# Antibody Fv design against a Bacteroidota type 11 methyltransferase

The target is a Bacteroidota protein annotated as a type 11 methyltransferase, and the sequence used may cover only one domain.

Target sequence: MKTVLVFKTSISKKSHIKTVKPFLNNLITKNEYWNFDLEDCDNILRVETQELKADSICKILNNQGFYCEELY

The site comprises a strand and loop running from Lys8 to Lys13, a helical face from Ser15 to Phe23, and a helix end and loop from Asn63 to Tyr67, with Cys41 and Asn43 nearby. The binder is an antibody Fv.

Starting heavy and light chains: VH: DVQLQESGPSLVKPSQTLSLTCSVTGDTSGKLPVSWIRKFPGNRLEYMGYVFYDGDSDYNPSLKSRISITRDTSKNQYYLDLNSVTTEDTATYYCANIEQGYWGQGTLVTVSA VL: DIVLTQSPATLSVTPGNSVSLSCRASQSVSFVLHWYQQKSHESPRLLIKFAKELQSGIPSRFSGSGSGTDFTLSINSVETEDFGMYFCQQSYSDYDTFGGGTKLEIK

The predicted pose of the binder on its target:
């Protein structure tokens, strides 16, 4: 059963997304997805996953210099 | 640890092309985007543009007609070319990855006849 | 472009006293505002990310606050090594922009 993890981020523009994209794509499997909603003031990342942990996703963004905080 | 270092001429004549090189070491990912920033006399900083590891680039609209930022992945070097310079282009030029806080030492370029 | 206005332009302080430096954005940058120190002939040094996050190796006398359009860098008990230029920078909009800087100098 897949769930959707939601994060507040500092990703605010297409160049930021391009920076993290290869690392996020390496983390997810074939039937998992991510997308950014940059119209939201919190610059939301949504990750649809079966088994990924929020800490693993935040580490990806943090390692590239971006803020990441799980939202419930 | 990632390090960036600028190199190039310190003096360029008006109407010529200003060409600088940024050498990057310690980037284990090979995917570090590189930006160019300049600081004018009087301490004003201006973001000039960036280039990605795959060659995609984007530029500050104020410079778009005369700027080119490129890279050579085999040498891990990044290049700034600024065409048709004037004395108003006199500045200290930095290469950087702003998101991760990596900055080169900066190189002063004077545009003078 | 988002304009960042820093005030005051120059701040004279006796070591041991505390100061606050202001950065105001022309439109909201959310929390995506950073602070740098730059001493003569050096590259910028990142002090604070995301308005409030003190960077590794930066003394705890530095702190940041604010969100949206109004941001403050505070230095408790200024030391002689703290004199120099301070810049704010936003990375929220399409192109990064920098404030005009505040010069912190000995009184």
């Amino acid at each position: 059963m897949k769930t959707v993890l939601v994060f507040k981020t500092s990703i605010s523009k297409k160049s930021h997304i391009k920076t993290v994209k290869p690392f996020l794509n390496n983390l997810i499997t074939k039937n998992e997805y991510w997308n950014f909603d940059l119209e939201d003031c919190d610059n939301i990342l949504r990750v649809e996953t079966q088994e990924l942990k929020a800490d693993s996703i935040c580490k990806i963004l943090n390692n590239q210099g971006f803020y990441c905080e799980e939202l419930y | 640890d990632v390090q960036l270092q600028e190199s190039g001429p310190s003096l360029v004549k008006p109407s010529q092309t200003l060409s600088l090189t940024c050498s990057v070491t310690g980037d284990t990912s090979g995917k570090l985007p590189v930006s160019w920033i300049r600081k004018f006399p009087g301490n004003r900083l201006e973001y000039m543009g960036y280039v990605f590891y795959d060659g995609d680039s984007d530029y500050n609209p104020s410079l778009k007609s005369r700027i080119s930022i490129t890279r050579d992945t085999s040498k891990n070097q990044y290049y700034l070319d600024l065409n048709s310079v004037t004395t108003e282009d006199t500045a200290t030029y930095y290469c950087a990855n702003i998101e991760q806080g990596y900055w080169g030492q900066g190189t002063l370029v004077t545009v003078s006849a | 472009d988002i304009v960042l206005t820093q005030s005051p332009a120059t701040l004279s302080v006796t070591p041991g006293n505390s100061v606050s430096l202001s950065c105001r954005a022309s439109q909201s940058v959310s929390f995506v505002l950073h602070w740098y120190q730059q001493k003569s002939h050096e590259s910028p040094r990142l002090l604070i990310k995301f308005a409030k996050e003190l960077q590794s190796g930066i003394p705890s006398r530095f702190s940041g606050s604010g969100s949206g359009t109004d941001f403050t860098l505070s230095i408790n008990s200024v030391e002689t090594e703290d004199f120099g230029m301070y810049f704010c920078q936003q990375s929220y909009s399409d192109y990064d922009t920098f404030g005009g800087g505040t010069k912190l100098e000995i009184k």

Numbering is sequential along each chain. Antibody residues are marked heavy or light, and all others belong to the target. All structures and binding effects are computed, and none has been tested experimentally.

## 1. Light Val32Ile

Light Val32, in CDR-L1, packs against target Ser10. Predicted affinity for the Val32Ile variant goes up. Isoleucine keeps the same contact, and its extra carbon probably fills the space beside Ser10 more fully while preserving the branched shape. The change is carried forward.

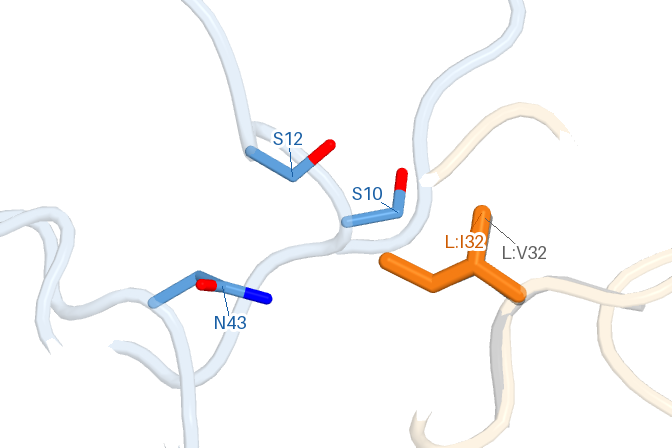
Light Val32Ile beside target Ser10, Ser12 and Asn43, with the old side chain gray, the new one orange and target residues blue. Only one of the repeated predictions is pictured each time, with dashes for its possible hydrogen bonds; the description keeps to bonds found in a majority of the models.

## 2. Light Phe31Leu

The neighboring light Phe31 lies against target Lys8, Ser10 and Tyr67. For Phe31Leu, the predicted binding verdict is strongly unfavorable. No reliable binding geometry emerges. Leucine remains hydrophobic but probably cannot cover this patch as a broad, flat ring does. Phenylalanine stays.

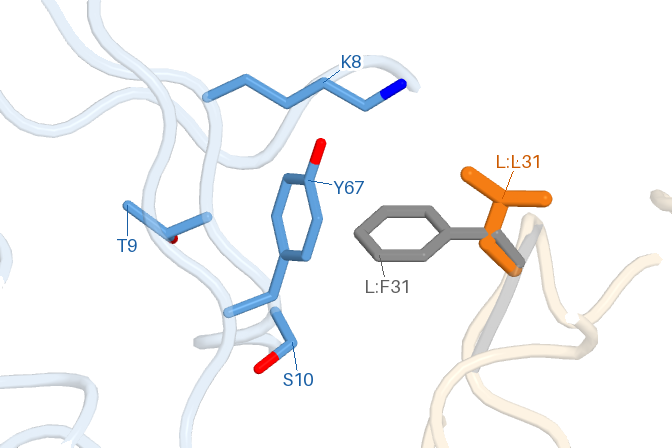
Light Phe31Leu overlaid on the earlier pose, with target Lys8, Thr9, Ser10 and Tyr67.

## 3. Light Ile32His

Light Ile32 rests on target Ser10. If Ile32His is applied, binding is expected to go down. Histidine still reaches Ser10, and heavy Tyr53 gains contact with Pro22, so lost contacts do not explain the result. A polar, planar ring may suit this space less well than an aliphatic chain. Isoleucine is retained.

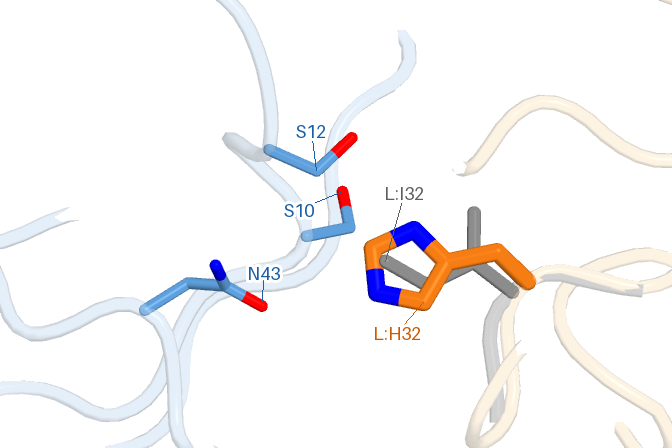
Light Ile32His with target Ser10, Ser12 and Asn43.

## 4. Heavy Gly101Asp

Heavy Gly101, in CDR-H3, has no consistent contact with the target. Given Gly101Asp, modeled binding rises. Aspartate makes no consistent contact either, leaving the gain without a direct explanation, although replacing a flexible glycine could steady the loop. The change joins light Val32Ile in the best design so far.

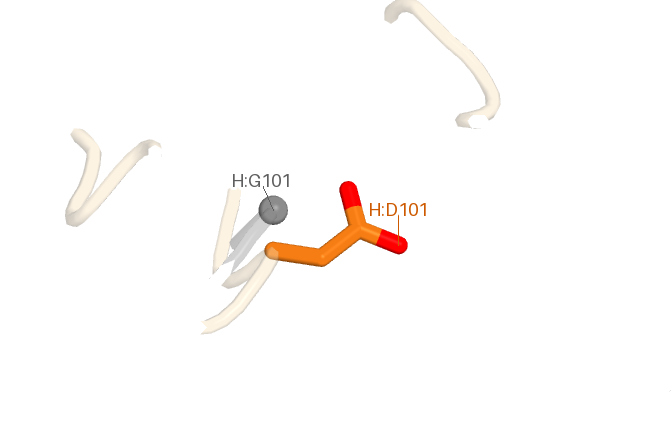
Heavy Gly101Asp, with no target residue close enough to be drawn.

## 5. Light Ile32Tyr

This design replaces light Ile32, which contacts target Ser10, with tyrosine. The sequence containing Ile32Tyr is predicted to bind much more loosely. Its placement on the target is uncertain. Together with the histidine result, this suggests that the space accommodates a compact branched chain better than a ring. Isoleucine remains.

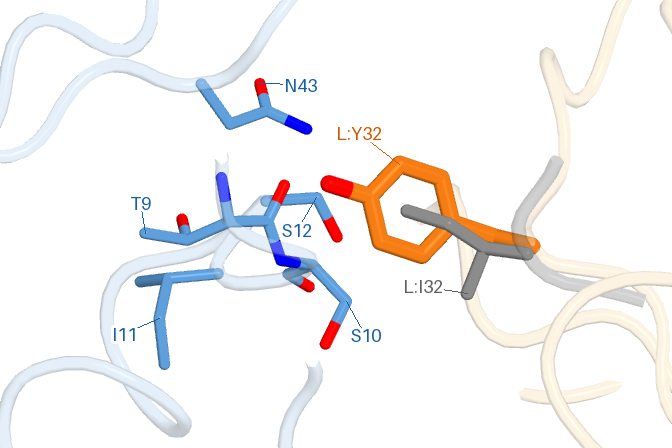
Light Ile32Tyr overlaid on the earlier pose, with target Thr9, Ser10, Ile11, Ser12 and Asn43.

## 6. Heavy Asp54Lys/Gln100Thr

Heavy Asp54, in CDR-H2, forms a salt bridge with target Lys18, while heavy Gln100, in CDR-H3, packs against and hydrogen-bonds to Gln64. With Asp54Lys/Gln100Thr, the modeled association deteriorates. The new lysine has no lasting target contact, the threonine keeps the packing but not the hydrogen bond, and heavy Phe52 loses touch with Ser15. Both the charge reversal near Lys18 and the shorter reach of threonine could contribute, but this design cannot separate them. Neither is kept.

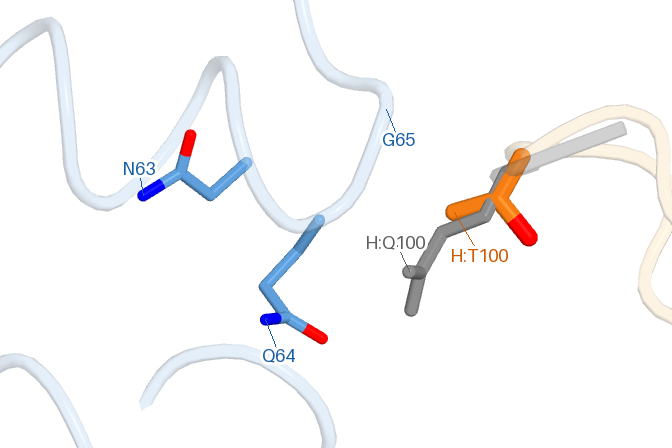
Heavy Gln100Thr with target Asn63, Gln64 and Gly65.

## 7. Heavy Tyr50His

Heavy Tyr50, in CDR-H2, sits against target Ser15. Predicted affinity for the Tyr50His variant falls sharply. Histidine does not hold this contact, and heavy Ser29, Lys31 and Phe52 lose their packing on Phe23, Pro22 and Thr19, respectively. Heavy Tyr53 now meets Phe23 and heavy Gln100 hydrogen-bonds to the Asn63 backbone, evidently without compensating. The larger tyrosine ring may help seat the heavy chain along the helix, and it is retained.

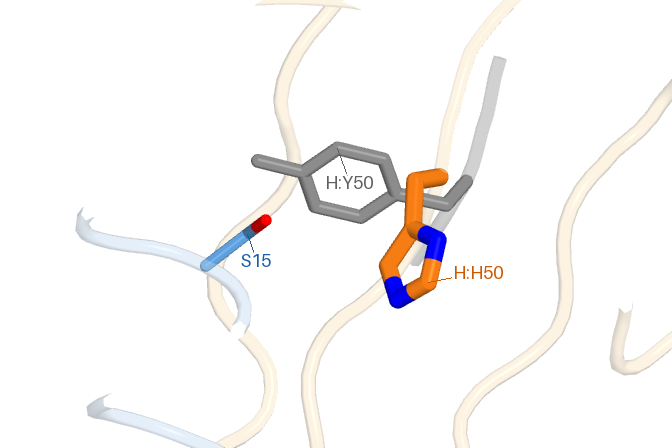
Heavy Tyr50His with target Ser15.

## 8. Heavy Pro33Lys/Ile98Leu

Heavy Pro33, in CDR-H1, only grazes target Thr19, and heavy Ile98, in CDR-H3, makes no regular target contact. For Pro33Lys/Ile98Leu, the computed verdict on binding is favorable. The lysine just brushes Ser15, and the leucine remains out of steady contact. Heavy Gln100 exchanges its hydrogen bond to Gln64 for one to the Asn63 backbone. A small adjustment of the loops is a plausible cause, but neither change can be credited individually. Both are carried forward.

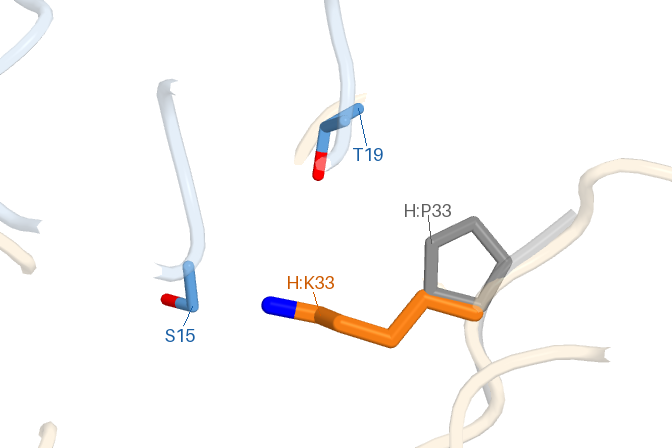
Heavy Pro33Lys with target Ser15 and Thr19.

## 9. Light Phe50Leu

Light Phe50, in CDR-L2, packs against target Ser10, Phe66 and Tyr67. If Phe50Leu is introduced, binding is expected to go down steeply. Leucine still meets Ser10 and Tyr67 but no longer Phe66, while light Ser91 gains a backbone hydrogen bond to His16. The phenyl ring appears necessary to span this partly aromatic patch, so it stays.

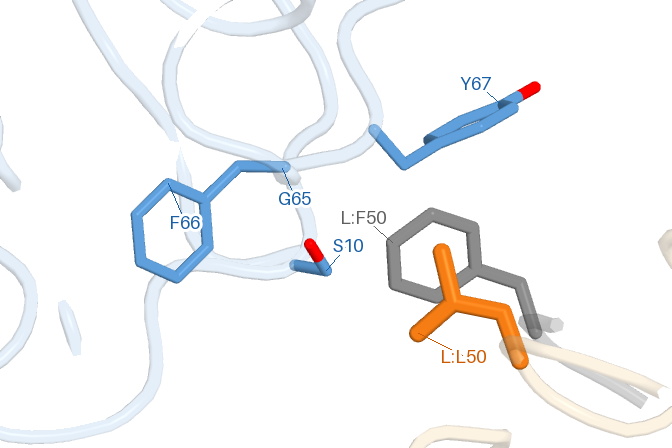
Light Phe50Leu with target Ser10, Gly65, Phe66 and Tyr67.

## 10. Light Lys49Thr

Light Lys49, a framework residue, hydrogen-bonds to the backbone of target Gly65. Given Lys49Thr, predicted binding drops. Threonine has no persistent target contact, probably because it is too short to reach the backbone carbonyl that a lysine amine can engage. Lysine is kept.

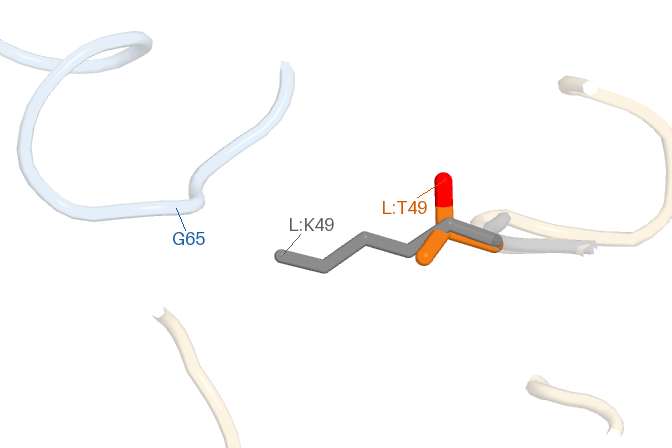
Light Lys49Thr with target Gly65.

## 11. Heavy Asp54Gly

Here heavy Asp54, the salt-bridge partner of target Lys18, is changed alone. The sequence containing Asp54Gly is predicted to bind far more weakly. The model yields no dependable arrangement of the complex. Loss of the carboxylate is a likely factor, but the lysine in design 6 also removes it, with a smaller penalty, so added loop flexibility may matter too. Aspartate stays.

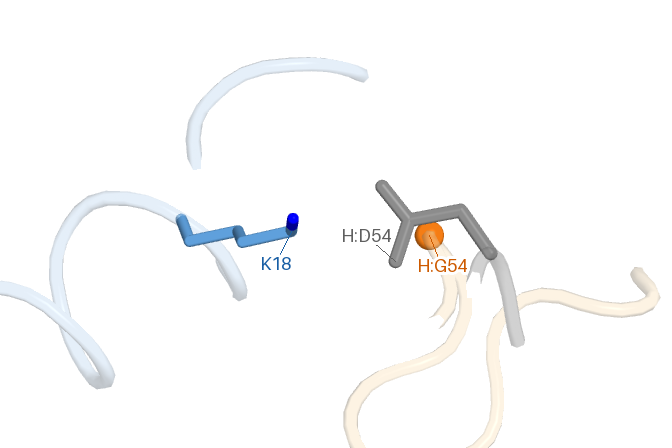
Heavy Asp54Gly overlaid on the earlier pose, with target Lys18.

## 12. Heavy Gln100Pro

In the best design so far, heavy Gln100 hydrogen-bonds to the target Asn63 backbone and packs against Gln64. With Gln100Pro, the computed association deteriorates markedly. Proline only skims Gln64 and Gly65, and heavy Phe52 loses Thr19, although light Ser91 gains a backbone hydrogen bond to His16. Proline cannot donate a hydrogen bond and restricts the backbone, either of which could unsettle CDR-H3. Glutamine is retained.

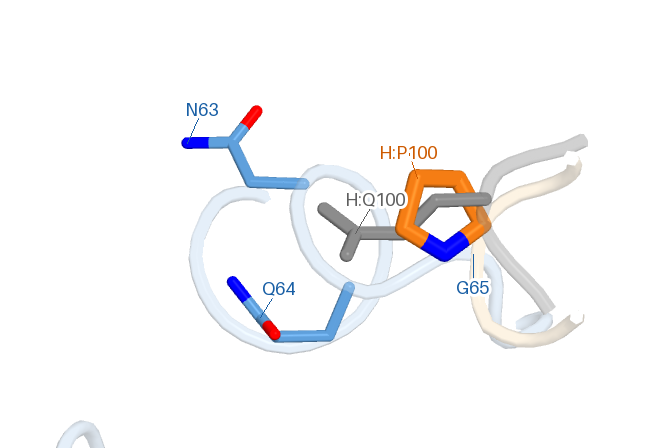
Heavy Gln100Pro with target Asn63, Gln64 and Gly65.

## 13. Light Asp96Pro

Light Asp96, in CDR-L3, forms a salt bridge with target Lys13. Predicted affinity for the Asp96Pro variant goes down greatly. The complex cannot be modeled with confidence. Proline removes the charge partner of Lys13 and may also distort a loop whose backbone hydrogen-bonds to Ser12 and Lys13. The change is discarded.

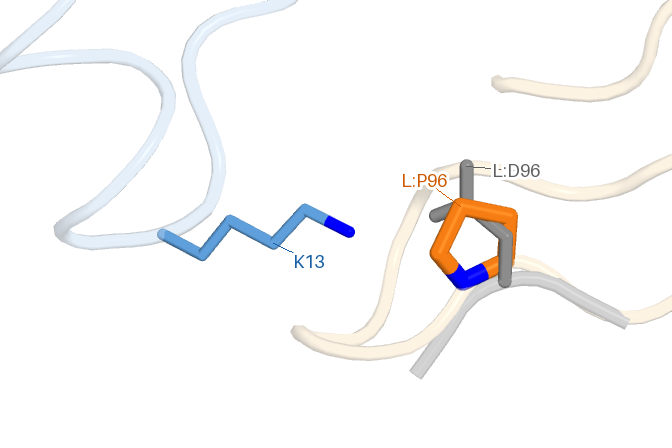
Light Asp96Pro overlaid on the earlier pose, with target Lys13.

## 14. Heavy Lys31Tyr

Heavy Lys31, in CDR-H1, lies across target Pro22 and Phe23. For Lys31Tyr, the predicted verdict is roughly neutral. Tyrosine touches the same residues, suggesting that either a ring or the aliphatic stem of lysine can cover this nonpolar surface. With no clear gain, lysine is kept.

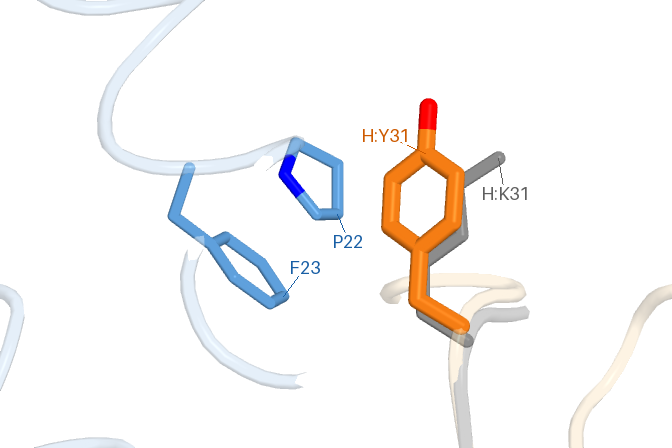
Heavy Lys31Tyr with target Pro22 and Phe23.

## 15. Light Asp94Tyr

Light Asp94, in CDR-L3, makes a backbone hydrogen bond to target Lys13 in the starting design but only marginal contact in the best design so far. If Asp94Tyr is applied, binding is expected to fall substantially. No well-defined pose is obtained. So slight a contact hardly explains the loss, but tyrosine may crowd the loop or remove useful negative charge near Lys13. Aspartate remains.

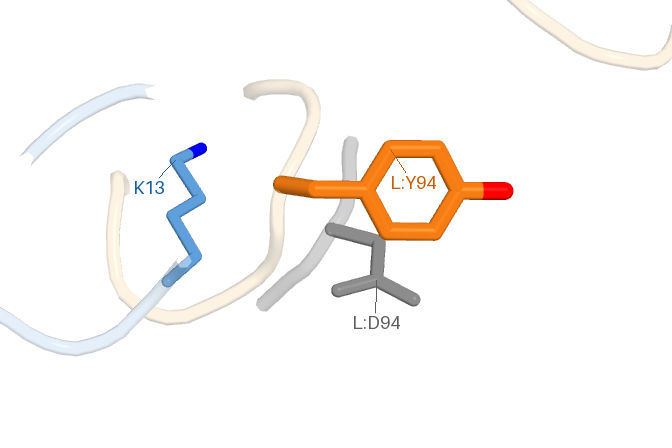
Light Asp94Tyr overlaid on the earlier pose, with target Lys13.

## Final design and target preferences

The best design overall is design 8, which carries light Val32Ile and heavy Pro33Lys/Ile98Leu/Gly101Asp. It is predicted to bind far better than the starting antibody, and its interface is modeled with confidence.

Final heavy and light chains: VH: DVQLQESGPSLVKPSQTLSLTCSVTGDTSGKLKVSWIRKFPGNRLEYMGYVFYDGDSDYNPSLKSRISITRDTSKNQYYLDLNSVTTEDTATYYCANLEQDYWGQGTLVTVSA VL: DIVLTQSPATLSVTPGNSVSLSCRASQSVSFILHWYQQKSHESPRLLIKFAKELQSGIPSRFSGSGSGTDFTLSINSVETEDFGMYFCQQSYSDYDTFGGGTKLEIK

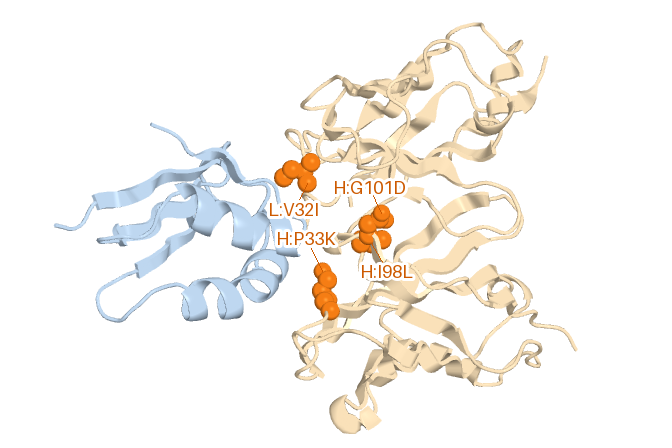
The final complex, with the target pale blue, the binder pale orange and side chains that differ from the start as orange spheres.

The predictions favor aromatic rings at light Phe31 and Phe50, over the patch around target Ser10 and Tyr67, and at heavy Tyr50, against Ser15. Beside Ser10, light position 32 does best with a branched aliphatic chain, isoleucine. Acidic side chains are favored opposite the target lysines, with heavy Asp54 facing Lys18 and light Asp94 and Asp96 near Lys13. Long hydrogen-bond donors, light Lys49 and heavy Gln100, suit the target backbone at Gly65 and Asn63. Heavy position 31 accepts lysine or tyrosine, and the peripheral heavy Asp101 and the Lys33/Leu98 pair appear to help indirectly.

The same predictions argue against shrinking the interface aromatics, placing a ring at light position 32, shortening light Lys49, replacing the aspartates near Lys13 and Lys18, or introducing proline at heavy position 100 or light position 96.